Biochemist: What surface does the binder cover on this AbrB/MazE/SpoVT family DNA-binding domain-containing protein from Thermoprotei?

Structural biologist: A patch made mostly of strands, bordered by loops and a little helix. Structures and outcomes here are all computed, so a prediction rather than an assay decides each verdict.

Biochemist: The target sequence, possibly one domain of the protein, is: MKQKVLKEKRIRIRYSSAKPGQILINPSLAKELGIGEKAEIVVAGKKKFVFSVVLEDSVPSNAVYANTDFMKENGVADNSIATLRSA

Our 68-residue minibinder starts as: PSERELRRVLRRYGISDRLIERLRAARGDAAAKKEVTNEVNDAWLEKNAGAPYADFAEMQRAVRFMLQ

Computed backbone of the complex, before any changes:
């Protein structure tokens, strides 16, 4: 039996025009973390979100892009540091 | 914690002495606190983004104490 090793990183959440259920992730970052169709974001031990992944080359590898209104409604400030991992 | 210990924690994570002094200098200035905190966080992420959450939490506590 082989146990999957979880990989995760701290990254910045940036407000964007992405759809509320989506998160935009750099393809290299997604590959590094084994991220496929879904990703999990954990903000400061407060809130846990699962998003549909859209790969976008223009997203910095130290950040993810999320919907402005969705994040504001959930109390997550622009440029917040969060944990990103595969869902 | 002593200021000496706080500086040691920040240096361990690769935060430059220049940024550490800017943290200290930001006391009493809310805009400066926000700006320098973001710069420290960027510096931390550059070298430590894959580190355990506990390391991030330790660094954040040191920043918070430096800004008091």
């Amino acid at each position: 039996m082989k146990q999957k090793v979880l990989k995760e990183k701290r990254i910045r959440i940036r407000y964007s025009s992405a759809k509320p259920g989506q998160i935009l992730i750099n393809p290299s970052l997604a590959k590094e973390l084994g991220i496929g169709e879904k990703a999990e974001i954990v903000v400061a031990g407060k809130k846990k979100f699962v998003f549909s992944v859209v790969l976008e080359d223009s997203v910095p590898s130290n950040a993810v892009y999320a919907n402005t209104d969705f994040m504001k409604e959930n109390g997550v400030a622009d440029n917040s540091i969060a944990t990103l991992r595969s869902a | 914690p002593s200021e000496r210990e706080l500086r040691r924690v920040l240096r361990r994570y690769g935060i430059s002495d220049r940024l550490i002094e800017r943290l200290r200098a930001a006391r009493g200035d809310a805009a400066a606190k926000k700006e320098v905190t973001n710069e420290v966080n960027d510096a931390w992420l550059e070298k430590n983004a894959g580190a355990p959450y506990a390391d991030f939490a330790e660094m954040q506590r040191a920043v918070r104490f430096m800004l008091q």

Each round changes the best binder so far, the template, and is compared with it. We begin with A to S at position 49, in a loop, and F to Y at position 56, in helix 4. What do the old residues touch?

Structural biologist: That is unknown, since the starting design has no reliable placement. The pair scores above it and becomes the template. Binder S49 now makes a backbone-to-backbone hydrogen bond with target R10, and Y56 rests against target R10 and I81. Both changes add a hydroxyl, but I can't divide the credit.

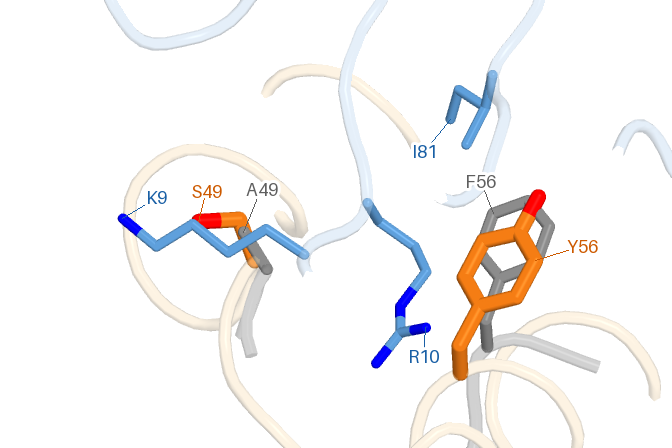
A to S at position 49 and F to Y at position 56 near target K9, R10 and I81, with old side chains gray, new ones orange and target residues blue. In every panel, a dashed line is a polar contact in that particular model; the description keeps to bonds found in a majority of the models.

Biochemist: What about N to S at position 41 with P to Q at position 52?

Structural biologist: N41, in helix 3, lies against target I81, and the loop residue P52 grazes target R10. The variant scores far below the template and has no dependable pose. Serine may cover too little of I81, or the loop may need proline's stiffness.

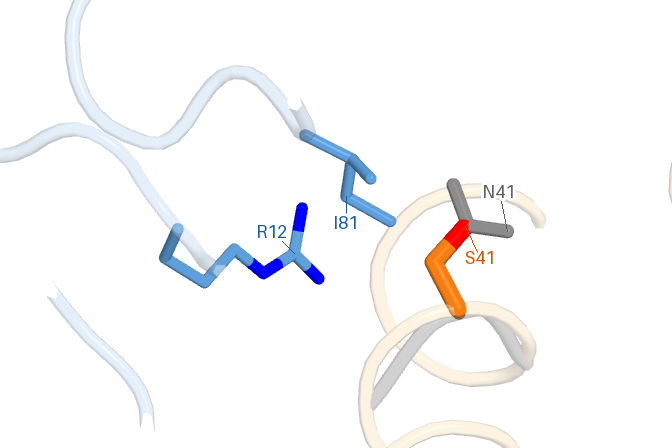
N to S at position 41, overlaid on the template's pose, with target R12 and I81.

Biochemist: And Y to V at position 56, alone?

Structural biologist: Y56 contacts target R10 and I81. Valine is predicted to impair binding severely, and the binder no longer settles in place. A broad ring can lie along an arginine while reaching an isoleucine, and valine is probably too short for that.

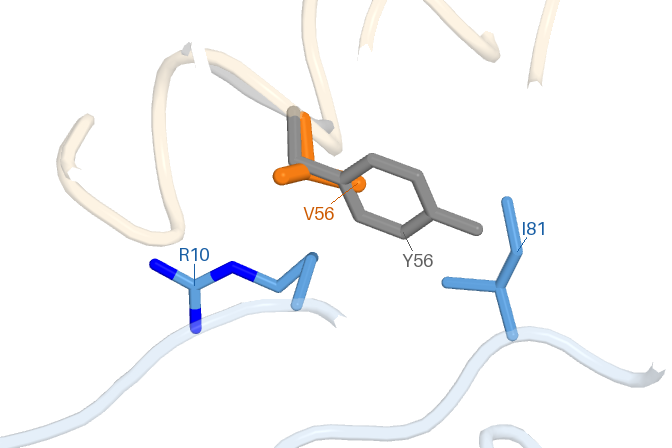
Y to V at position 56, overlaid on the template's pose, with target R10 and I81.

Biochemist: Suppose we take L to M at position 45 and Y to P at position 56.

Structural biologist: L45, in helix 3, nestles against target R10, R12 and I81, sharing R10 and I81 with Y56. This is a much poorer predicted binder, with no trustworthy placement. Proline removes the ring and tends to disrupt helices, which could be enough, so we learn little about methionine.

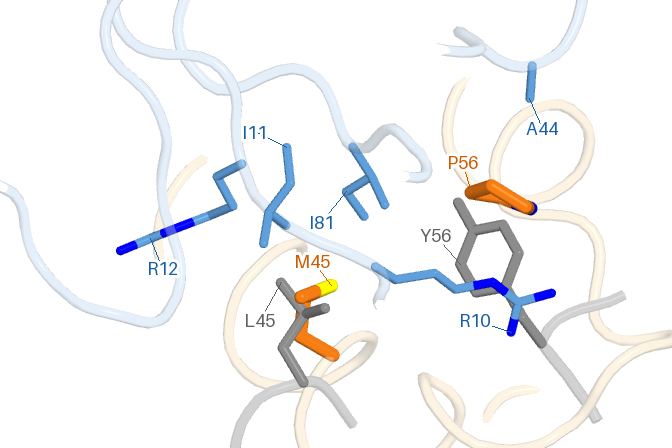
L to M at position 45 and Y to P at position 56, with target R10, R12 and I81.

Biochemist: Next come K to R at position 33, N to D at position 41, S to G at position 49 and Y to F at position 56.

Structural biologist: K33 has no stable target contact. N41 meets target I81, S49 bonds to the backbone of target R10, and Y56 touches both. The set is expected to reduce affinity, and the pose becomes uncertain. It removes both hydroxyls gained earlier and puts a charge beside nonpolar I81, any of which might matter.

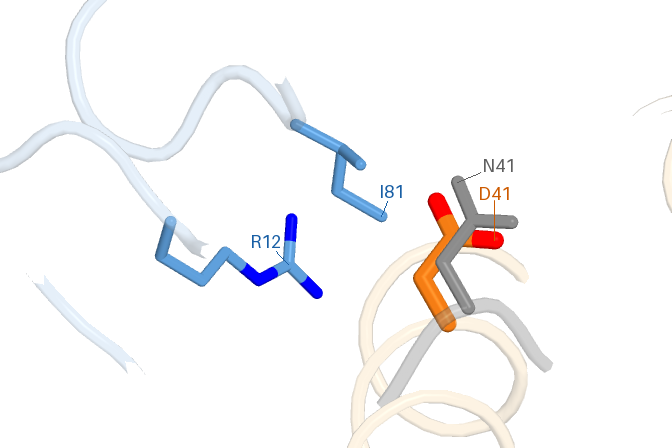
N to D at position 41, with target R12 and I81.

Biochemist: How about L to I at position 45 with A to S at position 51?

Structural biologist: L45 sits against target R10, R12 and I81, while A51, in the loop, hydrogen-bonds through backbone to target R10. These modest swaps are predicted to be very harmful, leaving no clear pose. Isoleucine branches closer to the backbone than leucine and may fit badly, though the serine could also be responsible.

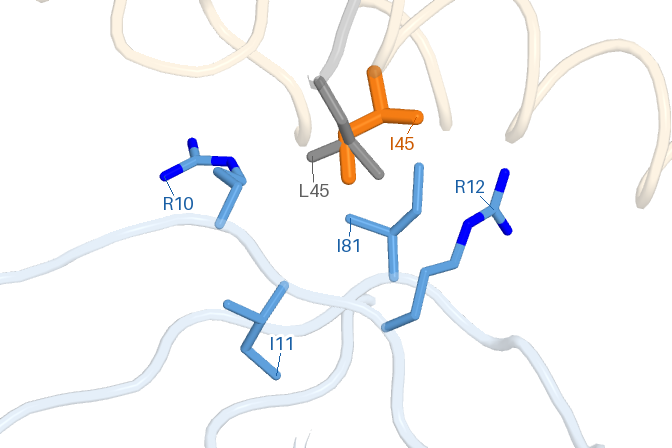
L to I at position 45, with target R10, R12 and I81.

Biochemist: What does N to F at position 41 do?

Structural biologist: N41 offers a small polar amide to target I81. Phenylalanine is predicted to improve binding greatly, and it joins the template. F41 touches the same isoleucine, presumably covering it better with a large nonpolar ring. The gain comes even though binder N38 loses hydrogen bonds to target R12 and N79, so matching nonpolar surfaces seems to count for more here.

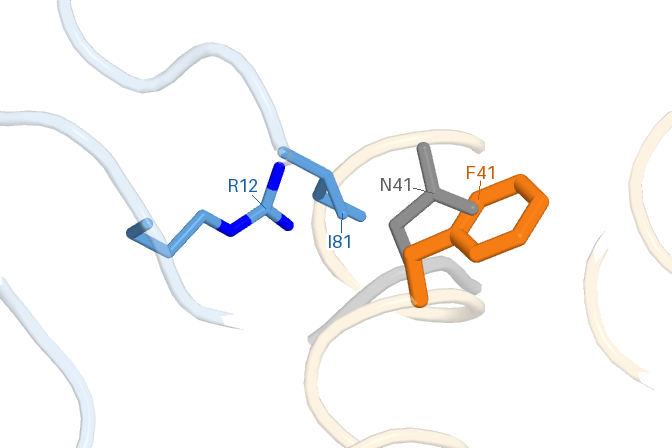
N to F at position 41, with target R12 and I81.

Biochemist: Then K to R at position 33 with G to S at position 50?

Structural biologist: K33 makes no lasting contact, and the loop residue G50 brushes target E8, K9 and R10. The pair is predicted to be harmless, scoring about level, so the template stays. R33 still finds no partner, and S50 adds only a faint touch on target E32, apparently too little to matter.

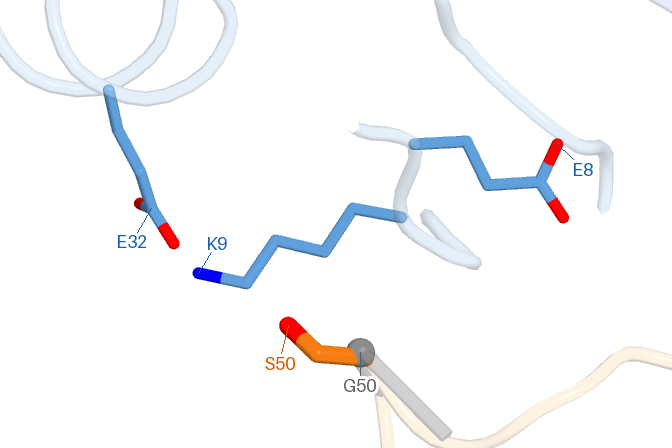
G to S at position 50, with target E8, K9 and E32.

Biochemist: Consider K to R at position 34, F to D at position 41, A to L at position 51 and F to L at position 65.

Structural biologist: F41 covers target I81 and A51 has its backbone bond to target R10. The other two have no regular target contact. This design scores far below the template. D41 forms a salt bridge with target R12, L51 keeps the backbone bond, and binder Y53 gains contact with target A44. But binder L45 loses its packing with R12, and Y56 with R10. I suspect an exposed salt bridge cannot replace the ring on I81, although that change is not isolated.

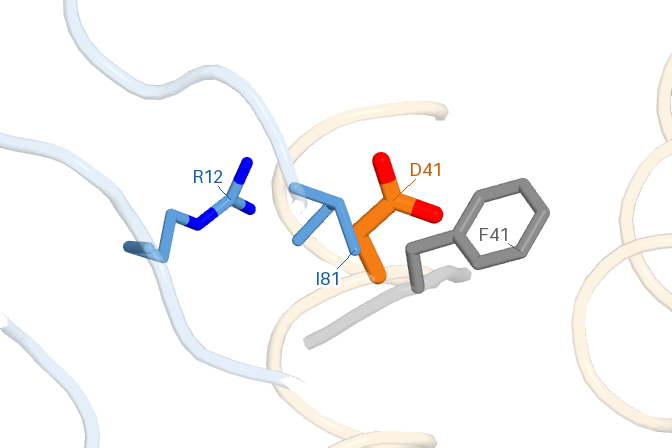
F to D at position 41, with target R12 and I81.

Biochemist: What happens with N to Q at position 38, G to Q at position 50, A to D at position 51 and Y to E at position 53?

Structural biologist: N38, in helix 3, has a backbone hydrogen bond to target R12, and A51 has one to target R10. G50 skims target E8, K9 and R10, and Y53 skims target E8, R10, A44 and T83. Predicted affinity is sharply reduced, and no convincing pose remains. New acids might seem suited to an arginine-bearing surface, but they could also repel target E8. The cause is unresolved.

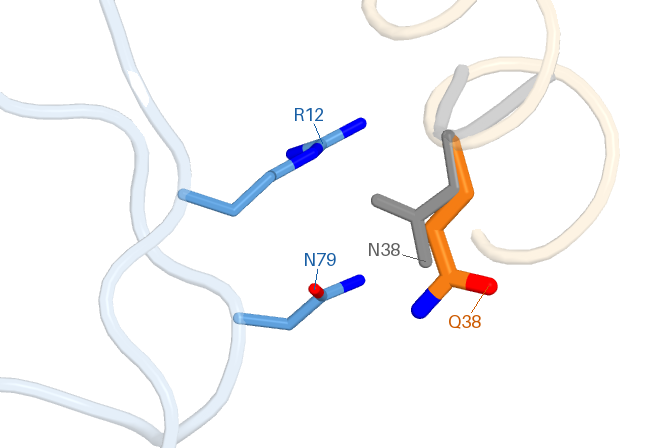
N to Q at position 38, overlaid on the template's pose, with target R12 and N79.

Biochemist: And L to Y at position 45 with A to G at position 51?

Structural biologist: L45 lies among target R10, R12 and I81, and A51 bonds to R10. The result is a far poorer predicted binder that lacks a settled position. Tyrosine may be the wrong shape for leucine's place, or glycine may loosen the loop.

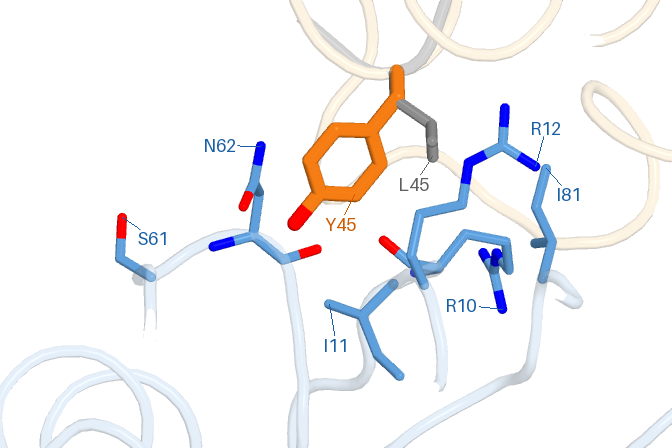
L to Y at position 45, overlaid on the template's pose, with target R10, R12 and I81.

Biochemist: How does N to V at position 38 fare by itself?

Structural biologist: N38 has that backbone bond to target R12. Valine is predicted to be very harmful, and the placement becomes unreliable. The contact alone doesn't explain this, since valine has the same backbone groups. Asparagine's particular size and polarity may matter, which would also fit the glutamine variant.

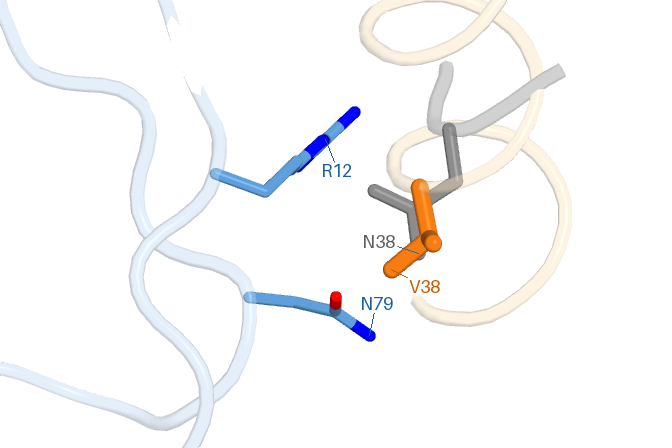
N to V at position 38, with target R12 and N79.

Biochemist: Take E to D at position 21, G to S at position 50, A to L at position 51 and M to V at position 66.

Structural biologist: E21 and M66 have no consistent target contact. G50 grazes target E8, K9 and R10, and A51 bonds to R10. Together the changes are expected to enhance affinity, and all four enter the template. S50 again brushes target E32, L51 preserves the backbone bond, and D21 and V66 remain without partners. Those contacts don't account for the gain. Leucine might steady the loop, but it has also appeared in a much poorer design and is never changed alone.

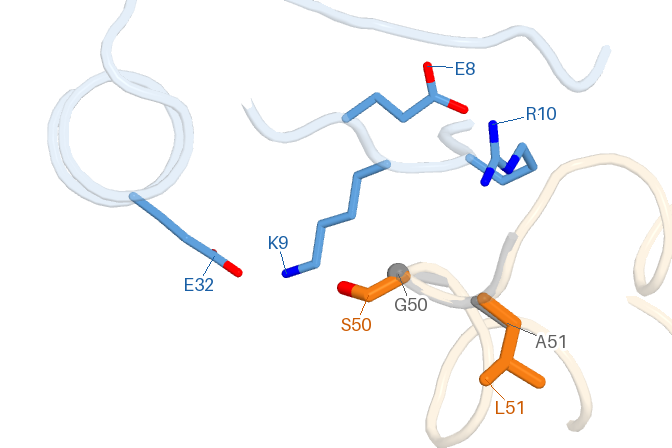
G to S at position 50 and A to L at position 51, with target E8, K9, R10 and E32.

Biochemist: What of N to F at position 48?

Structural biologist: N48, in helix 3 just before the loop, has no steady partner on the target. The change is predicted to impair binding. F48 finds no partner either, so contacts offer no explanation. Perhaps the ring disturbs the turn into the loop.

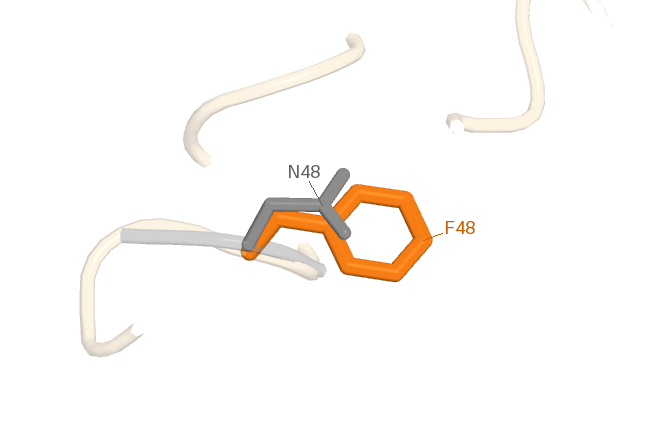
N to F at position 48, with no target residue close enough to be drawn.

Biochemist: And V to I at position 9 of the binder?

Structural biologist: V9, in helix 1, makes no persistent target contact. Isoleucine is predicted to be harmless, with no real gain, and we keep valine. I9 also stays off the interface, where an extra methylene probably matters little.

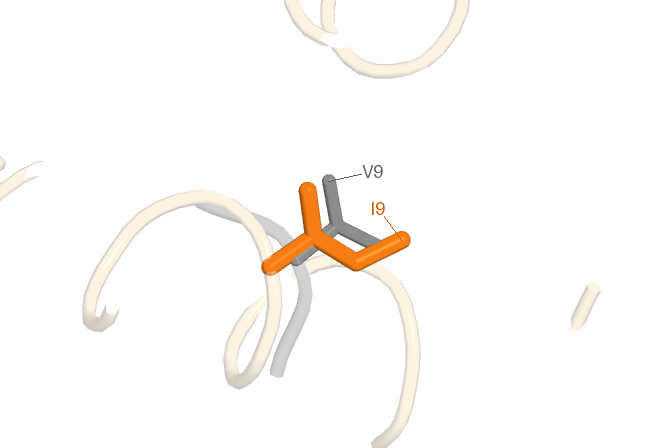
V to I at position 9, with no target residue close enough to be drawn.

Biochemist: Now D to G at position 42, W to M at position 44, S to T at position 49 and Y to L at position 53.

Structural biologist: D42 forms a salt bridge with target R12, and W44 leans on target R10. S49 lies against target K9 and R10 while bonding to R10's backbone. Y53 lightly touches target R10, A44, G45 and T83. The combination scores far below the template, with no credible pose. It strips a charge pair and two rings from around the arginines, so several causes are plausible.

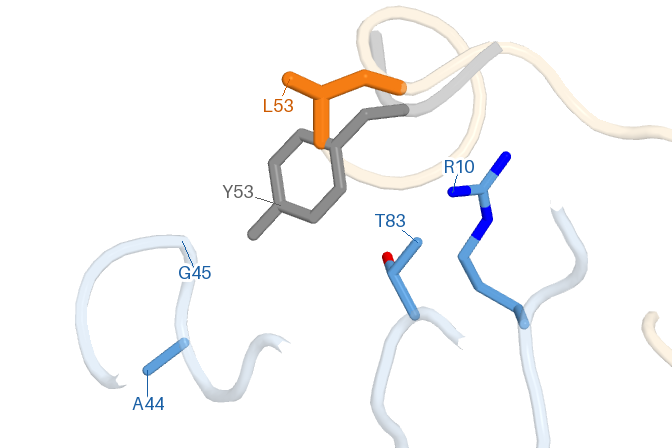
Y to L at position 53, overlaid on the template's pose, with target R10, A44, G45 and T83.

Biochemist: What about D to E at position 42, S to T at position 49, Y to H at position 53 and Y to L at position 56?

Structural biologist: D42 pairs with target R12, S49 holds target K9 and R10, Y53 grazes the area around target A44, and Y56 spans target R10 and I81. These are predicted to impair binding greatly, and the pose is again uncertain. Keeping the negative charge is not enough to save this set. Losing the ring at 56 is a likely contributor, given the valine result, and threonine might crowd the loop.

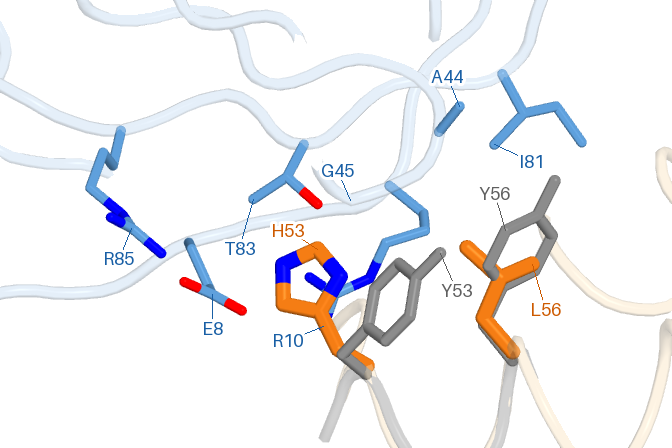
Y to H at position 53 and Y to L at position 56, overlaid on the template's pose, with target residues including R10, A44, I81 and T83.

Biochemist: And F to M at position 41, L to E at position 45, S to R at position 49 and L to Q at position 51?

Structural biologist: F41 and L45 cover target I81, with L45 also meeting target R10 and R12. S49 and L51 make backbone bonds to R10. This is a much poorer predicted binder, with no firm placement. Glutamate brings charge into a nonpolar cluster, and arginine brings positive charge beside target K9 and R10. Either could hurt, as could the other changes.

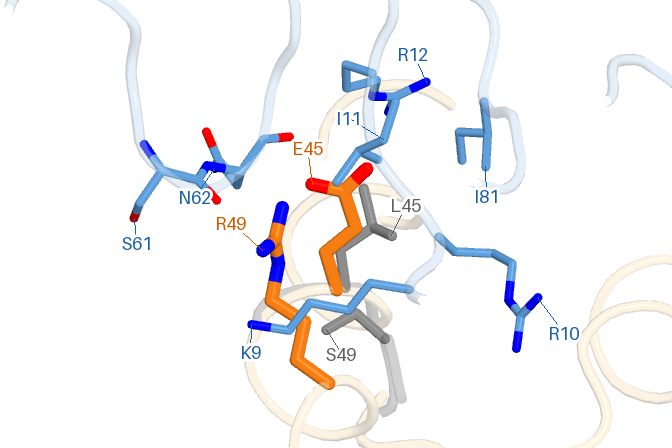
S to R at position 49 and L to E at position 45, overlaid on the template's pose, with target residues including K9, R10, R12 and I81.

Biochemist: Which design is best overall?

Structural biologist: The template from round 13, carrying D21, F41, S49, S50, L51, Y56 and V66. It scores far above the start and has a confidently predicted interface. Its sequence is: PSERELRRVLRRYGISDRLIDRLRAARGDAAAKKEVTNEVFDAWLEKNSSLPYADYAEMQRAVRFVLQ

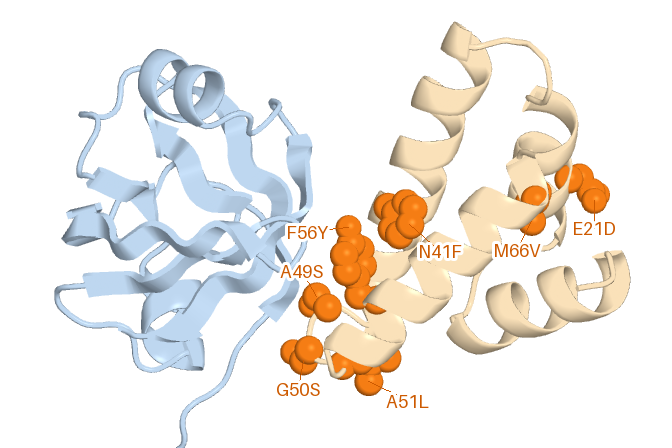
The whole final complex, with the target pale blue, the binder pale orange and side chains that differ from the start as orange spheres.

Biochemist: So what does this target want from a binder?

Structural biologist: The predictions favor nonpolar cover over target I81 and along the stems of target R10 and R12. That means phenylalanine at binder position 41 and tyrosine at 56, both supported by single changes, with leucine at 45 and tryptophan at 44. Around that cluster they favor N38 and an acidic D42 facing R12, and a loop whose small S49 and nonpolar L51 make backbone bonds to R10. The case for 42, 44, 45, 49 and 51 is looser, because those positions only change alongside others.

They argue against small or charged residues at 41, losing the ring at 56, valine at 38 and a ring at 48. Be wary even of similar-looking replacements for L45, and of trading nonpolar cover on I81 for a salt bridge.